# Pairing a minibinder with the strands of a SoxY-related protein

A protein surface built from β-strands poses a mixed chemical problem. Exposed backbone groups need hydrogen-bond partners at the right spacing, while the side chains around them need compatible neighbours. On this target, the SoxY-related AACIE arm protein from Geminicoccus, those side chains include aromatic rings, small nonpolar groups and charges of both signs.

Every structure here, and every gain, loss or tie, was estimated by computation rather than measured.

Target sequence: MPSEPTPRLAYDRPPLDEVIRAFTNGMAVRTGKVTLDLSPLVENGNAVPVKVTVESPMTEADHVRRIALFNERNPQPDIAVFHLFPGAGRAEVATRMRLATSQKVAAVAEMADGGFWMAEASVVVTLAACIEDLI

Starting minibinder, 65 residues: PILIIEIRKEESGTTIKYIIKVEGGKFIIEQNKDNIPKPSLDIKEEAAENIKLLLPDKEFTIEFQ

Here is the predicted structure of the unmutated complex.
């Protein structure tokens, strides 16, 4: 473990795989069930649309409990967490996110049975002129 | 509630939470009082989009509380 803290002058954050592991409490995460709908090329990194769909009938016996979105390279890895309930007809959610630079985005779904599923997508941000990130 | 959304604000590290419920045939949005004292247009638009995604066959009116 590092014994000496250093100032955060850049994107010094946990890697994406550690962020996911923390969300799942170390449980196995499988690919499948999750569709991450995200343009591979965006002009404006400040308001990037993202939609997540999870294969589920959304019944009491078989539904999505949570959907989490994580980025790879922003200073804060957390984008959003959606909590879903069987009263929903579909497991589909959307938001807009800030992507500081070209990077991966991951969606991780927790199912009612305790299983975790995920998808990843890469985004190229062409006009990510984030003035605050002139390092 | 039919959806709870938690969003991390990078500039403050604060989590904004809103809860979407159905009462009296209307969709009601409750926002965590510790984060934003009044709703913004972006929150209303995001909530409406998610309600439509979750319940595509429903007609709805949104009330913010």
């Amino acid at each position: 473990m590092p014994s000496e803290p250093t100032p955060r002058l850049a994107y010094d954050r946990p890697p994406l795989d550690e962020v996911i592991r923390a969300f799942t409490n170390g449980m196995a995460v499988r690919t499948g069930k999750v569709t991450l709908d995200l343009s591979p090329l965006v002009e404006n990194g400040n308001a990037v649309p993202v939609k997540v769909t999870v294969e589920s009938p959304m019944t009491e016996a078989d539904h999505v409990r949570r959907i989490a979105l994580f980025n790879e390279r922003n200073p804060q890895p957390d984008i959003a967490v959606f909590h879903l309930f069987p009263g929903a007809g579909r497991a589909e959610v959307a938001t807009r996110m800030r992507l500081a630079t070209s990077q991966k985005v991951a969606a991780v779904a927790e199912m009612a049975d305790g299983g975790f599923w995920m998808a990843e997508a890469s985004v190229v941000v062409t006009l990510a002129a984030c003035i605050e990130d002139l390092i | 509630p039919i959806l709870i959304i938690e969003i991390r604000k990078e500039e403050s590290g604060t989590t904004i939470k809103y809860i979407i419920k159905v009462e009296g045939g209307k969709f009601i949005i409750e926002q965590n009082k510790d984060n934003i004292p009044k709703p913004s247009l972006d929150i209303k638009e995001e909530a409406a989009e998610n309600i439509k995604l979750l319940l595509p066959d429903k007609e709805f009116t949104i009330e913010f509380q």

The binder's first strand initially ran along target residues I79 to F85, while its helix lay against the target's A88 to T95. Each design was made from, and compared with, the best sequence so far, called the baseline.

## Design 1: binder positions 6 and 46

Changing E to L at position 6 and E to Q at position 46 was predicted to be neutral, so the baseline stayed. In the binder's strand, E6 had hydrogen-bonded to target H83 and the V81 backbone; in a shifted pose, L6 rested against target F82. In the helix, Q46 kept a hydrogen bond to target T95 and reached R96. These exchanges may have roughly cancelled.

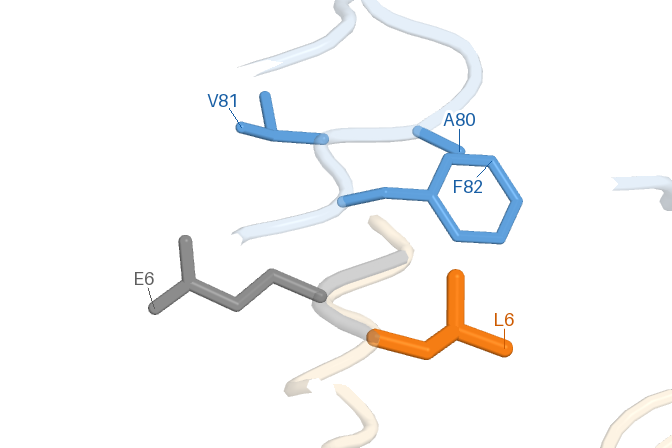
E to L at position 6 near target A80, V81 and F82, with the old binder laid onto the new pose (old side chain gray, new orange, target residues blue). The close-ups each come from a single predicted structure, whose polar contacts are dashed; the discussion ignores those that don't recur across predictions.

## Design 2: binder positions 6 and 50

With E to V at position 6 and N to Q at position 50, predicted affinity increased greatly, and both substitutions entered the baseline. V6 traded the glutamate's hydrogen bonds for contact with target F82. The longer Q50, on the helix, kept a hydrogen bond to the target's A94 backbone, added one to the E92 backbone and lay against V93.

The strand also shifted, bringing binder I2 against target F85 and pairing binder L3 with that residue's backbone. Design 1 had shown the same rearrangement without benefit, so glutamine's reach or valine's preference for strands seemed a likelier explanation, though neither was isolated.

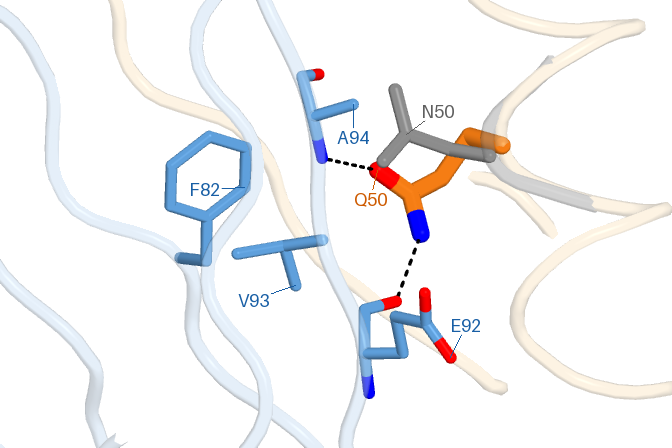
N to Q at position 50, with target F82, E92, V93 and A94.

## Design 3: binder positions 8 and 56

The design with R to I at position 8 and P to L at position 56 scored far below the baseline. Strand position 8 only grazed the target either way, but loop residue L56 lost the proline's contact with target R90. The pose shifted, and binder K9 let go of target D78 and I79, while binder Q50 lost its bond to the target's E92 backbone. The damage may therefore have been partly indirect.

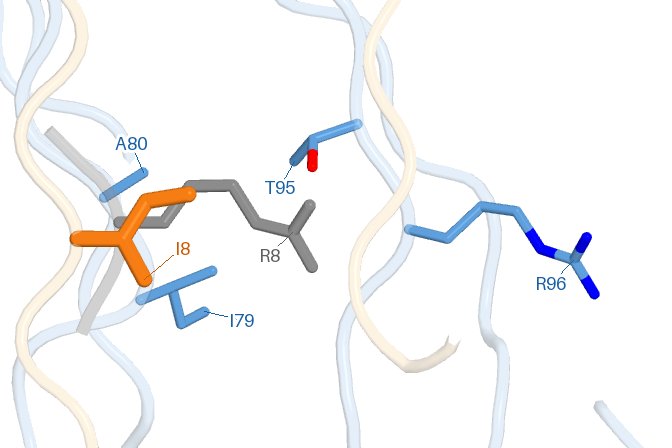
R to I at position 8, with target I79, A80, T95 and R96.

## Design 4: binder positions 8 and 54

Substituting R to F at position 8 and L to F at position 54 was expected to help, and this became the baseline. F8 remained at the fringe of the interface. F54, at the helix end, kept the leucine's contact with target A88 but lost its backbone bond to R90. Elsewhere, binder L3 gained contact with target A88, and binder I7 with target H83. The rings may have settled the binder more snugly, but neither could be credited alone.

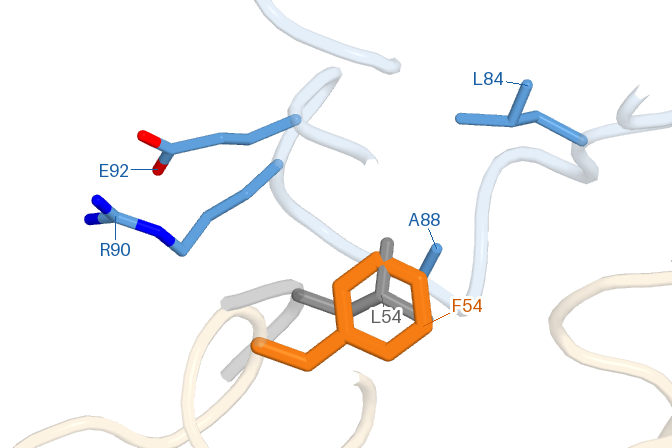
L to F at position 54, with target L84, A88, R90 and E92.

## Design 5: binder positions 10 and 54

The predicted effect of E to P at position 10 and F to L at position 54 was strongly negative. L54 regained backbone bonds to target G89 and R90, but binder L53 lost its own bond to R90, and binder L3 left target A88. Position 10 just brushed target Q76 before and after. Proline lacks a backbone NH and may have disturbed the strand, although the leucine could also have contributed.

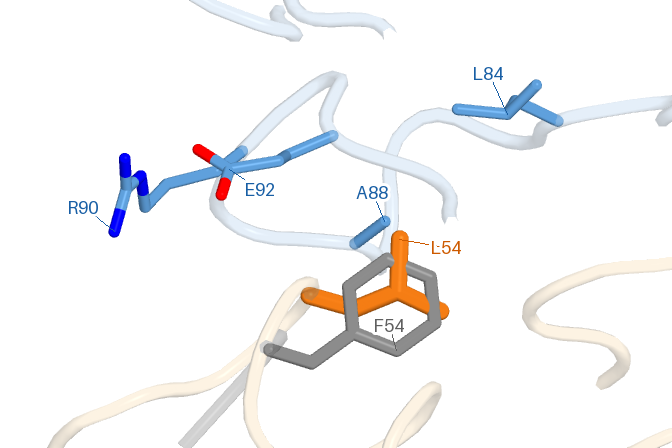
F to L at position 54, with target L84, A88, R90 and E92.

## Design 6: binder positions 5 and 6

Introducing I to Y at position 5 and V to Y at position 6 was predicted to be highly deleterious. I5 had paired with the target's H83 backbone and touched F85, while V6 sat against target F82. The variant could not be placed reliably, so its contacts were unknown. Adjacent tyrosines may have been too bulky for the middle of this strand.

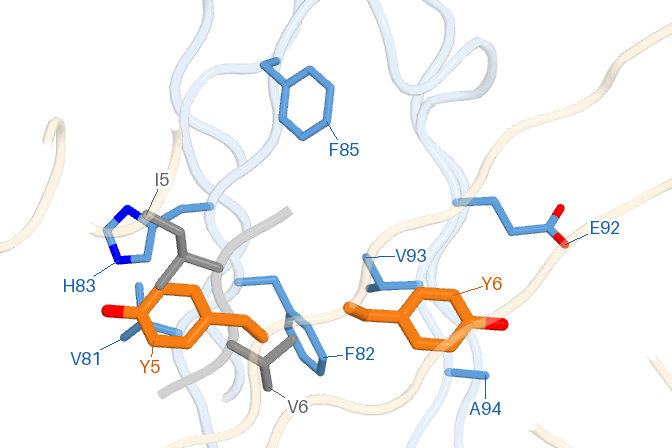
I to Y at position 5 and V to Y at position 6, with target residues including F82, H83 and F85.

## Design 7: binder positions 3 and 45

After L to N at position 3 and E to Y at position 45, predicted affinity decreased sharply. L3 had paired with the target's F85 backbone and covered G87 and A88, and helix residue E45 had formed a salt bridge with target R96. No dependable pose emerged. A polar amide is a poor substitute for leucine's nonpolar surface, and tyrosine lacks glutamate's charge, so either could have been responsible.

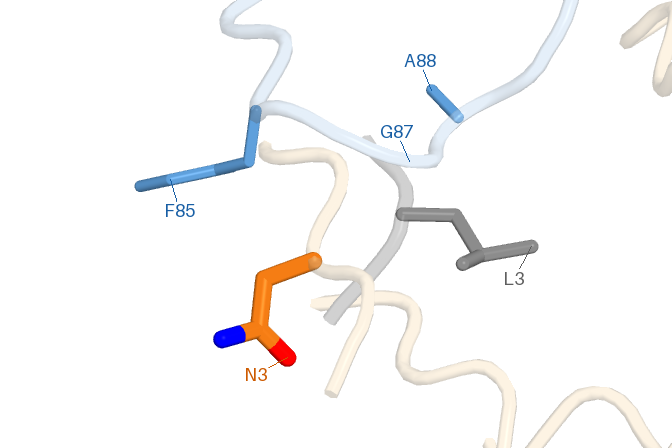
L to N at position 3, with target F85, G87 and A88.

## Design 8: binder positions 2 and 46

Together, I to V at position 2 and E to Y at position 46 were expected to hurt. The smaller V2 still met target F85. E46 had hydrogen-bonded to target T95 and formed a salt bridge with R96, whereas Y46 only leaned against that arginine. Binder I7 also lost contact with target H83. The missing polar interactions were a plausible cause.

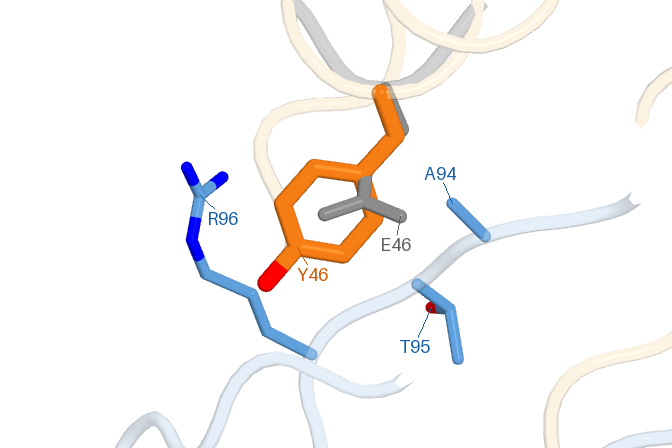
E to Y at position 46, with target A94, T95 and R96.

## Design 9: binder positions 8 and 46

Combining F to K at position 8 with E to S at position 46 scored far below the baseline. K8 found no lasting partner, and S46 kept the hydrogen bond to target T95 but lost the salt bridge to R96. The binder shifted, gaining contacts through its S40 and L41 while its I2 and L3 lost their hold on target F85. Both substitutions made the binder more positive near target R96, which was probably unfavorable.

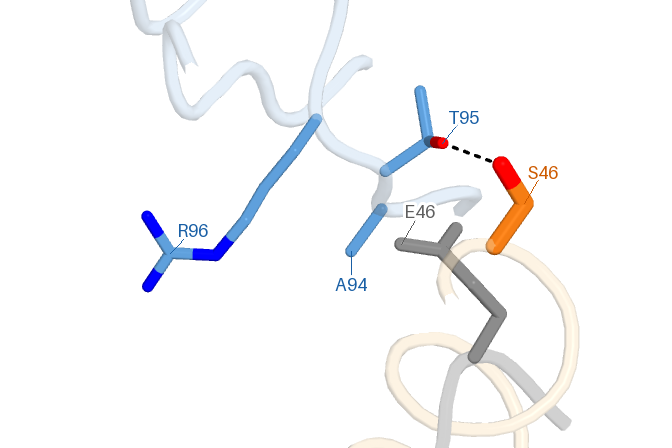
E to S at position 46, with target A94, T95 and R96.

## Design 10: binder positions 5 and 54

With I to Y at position 5 and F to W at position 54, predicted affinity was about unchanged, and the baseline was retained. Y5 preserved the backbone bond to target H83 and lay against that residue instead of F85. W54 kept target A88 and added contact with R90 and hydrogen bonds to R90 and the E92 backbone. Perhaps offsetting this, binder I7 left target H83 and binder L53 left target A94. Since Y5 was tolerated here, design 6's problem was more likely Y6 or the combination.

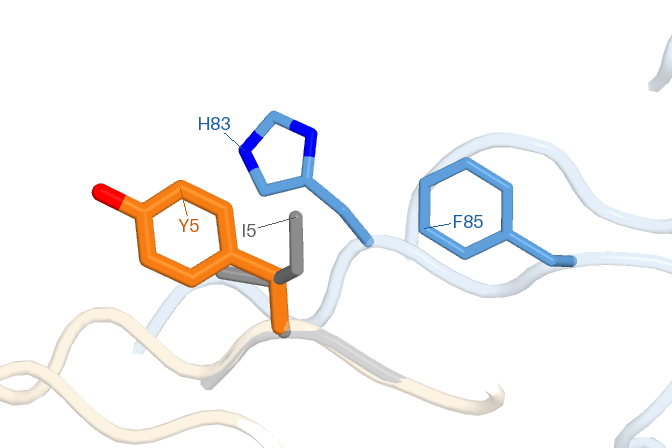
I to Y at position 5, with target H83 and F85.

## Design 11: binder positions 45 and 54

Changing E to Y at position 45 and F to V at position 54 had a large negative predicted effect. Neither new residue held steady contact, so the salt bridge to target R96 and the packing against A88 disappeared. In the shifted pose, binder E59 reached target R96, but binder K9 left target D78 and I79. The helix had apparently lost useful anchors.

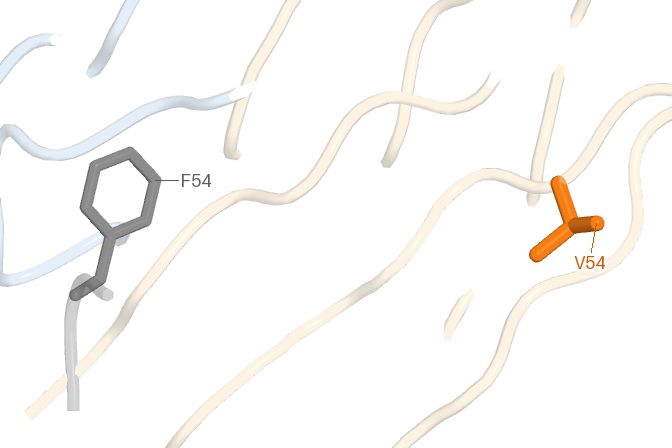
F to V at position 54, with the old binder laid onto the new pose and no target residue close enough to draw.

## Design 12: binder positions 2 and 3

The substitutions I to L at position 2 and L to Y at position 3 were expected to hurt badly. The original residues had held the start of the strand against target F85, G87 and A88. The variant's placement was too uncertain to interpret, though tyrosine may have been too large to sit so near the target's backbone.

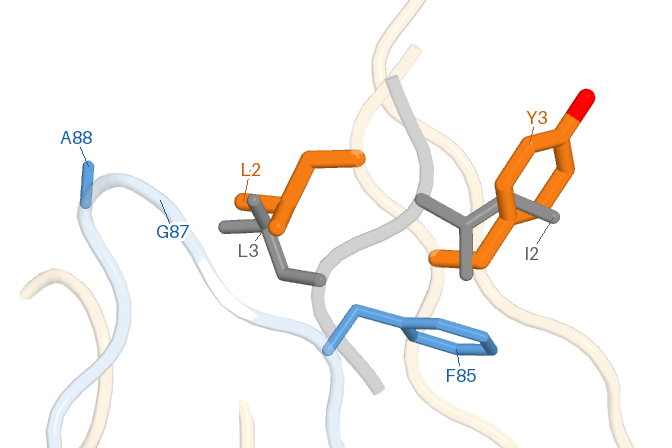
L to Y at position 3 and I to L at position 2, with target F85, G87 and A88.

## Design 13: binder positions 2 and 3

Pairing I to M at position 2 with L to Y at position 3 greatly decreased predicted affinity. The binder adopted a different pose, in which neither residue engaged target F85 or any other steady partner. Y3 was the common feature with design 12 and thus a natural suspect, but both designs also removed I2.

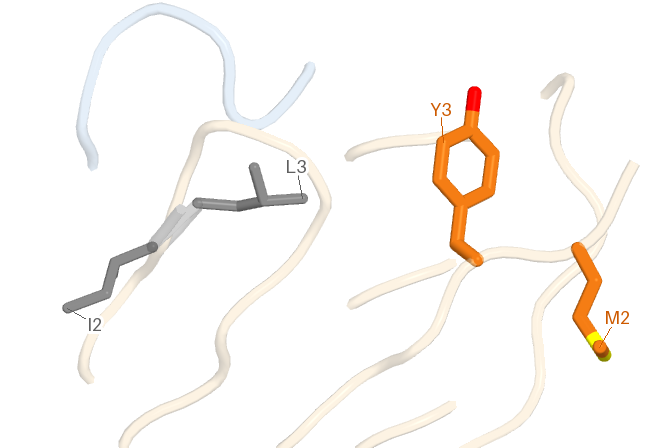
L to Y at position 3 and I to M at position 2, with the old binder laid onto the new pose and no target residue near enough to show.

## Design 14: binder positions 9 and 54

A design carrying K to E at position 9 and F to W at position 54 scored far below the baseline. K9 had touched target Q76, formed a salt bridge with D78 and paired with the I79 backbone; E9 did none of this. Binder I2 and L3 also lost their contacts with target F85, despite gains elsewhere along the strand. W54 met target A88, R90 and E92 as in design 10, which pointed to repulsion between binder E9 and target D78 as the likelier cause.

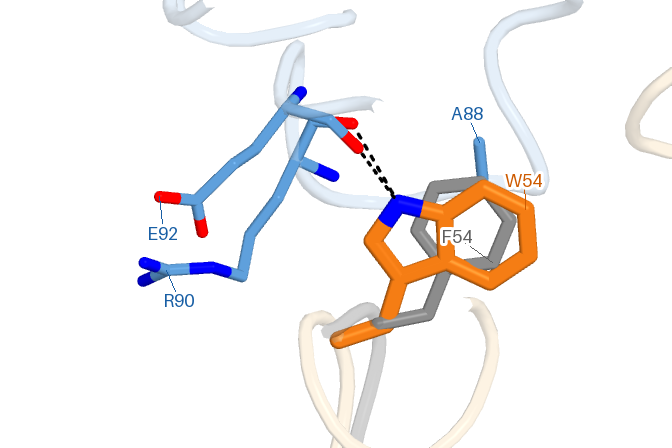
F to W at position 54, with target A88, R90 and E92.

## Design 15: binder positions 6 and 11

Substituting V to L at position 6 and E to Q at position 11 was predicted to be strongly deleterious. L6 still met target F82. Loop residue 11 stayed peripheral, skimming target Q76, L134 and I135 instead of N74, P75, Q76 and R98. The contacts did not explain so large a drop.

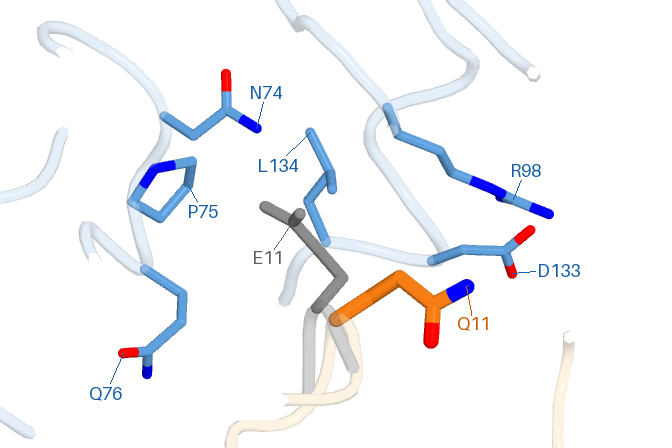
E to Q at position 11, with target N74, P75, Q76, R98, D133 and L134.

## Design 16: binder positions 4 and 5

For I to K at position 4 and I to G at position 5, the predicted effect was strongly negative. I4 had nestled against target F82 and L84, and I5 had engaged target H83 and F85. No trustworthy pose was found. Lysine probably put a charge on a nonpolar patch, while glycine removed packing and may have loosened the strand.

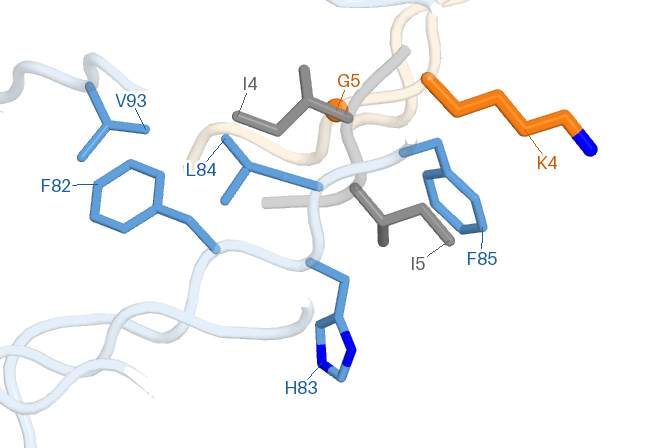
I to K at position 4 and I to G at position 5, laid onto the earlier design's pose, with target F82, H83, L84, F85 and V93.

## What this target wants from a binder

The best sequence was design 4, which scored far above the start and had a confidently predicted interface. It carried V6, F8, Q50 and F54.

Final sequence: PILIIVIFKEESGTTIKYIIKVEGGKFIIEQNKDNIPKPSLDIKEEAAEQIKLFLPDKEFTIEFQ

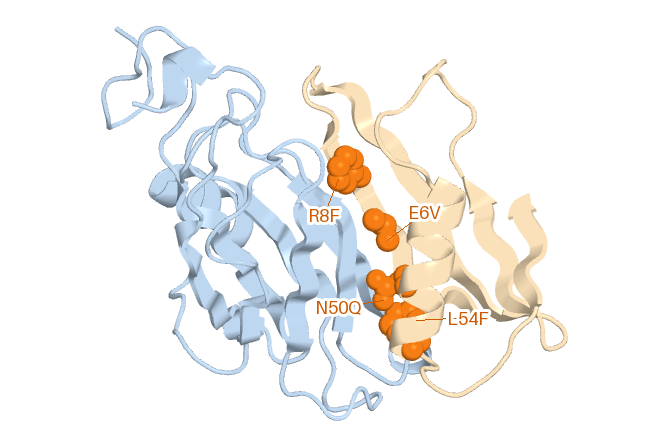
The final complex, with the target pale blue, the binder pale orange and side chains that differ from the start as orange spheres.

The predictions favored a nonpolar strand whose L3, I5 and I7 paired with the backbone of target F85, H83 and V81. Its aliphatic side chains covered the target's rings, with I2 on F85, and I4 and V6 on F82. A positive K9 completed the strand beside target D78.

On the helix, they favored acidic E45 and E46 near target R96, a Q50 amide long enough to reach the target's E92 and A94 backbone, and a nonpolar L53 over target V93. An aromatic residue at binder position 54 suited the space by target A88.

Designs scored lower when they reversed the charge at binder position 9, put tyrosine or serine in place of the helix's acids, placed asparagine or tyrosine at position 3, or brought lysine, glycine or proline into the strand. Larger replacements for V6 also accompanied losses. Because substitutions always came in pairs, each of these single-position preferences remains an inference.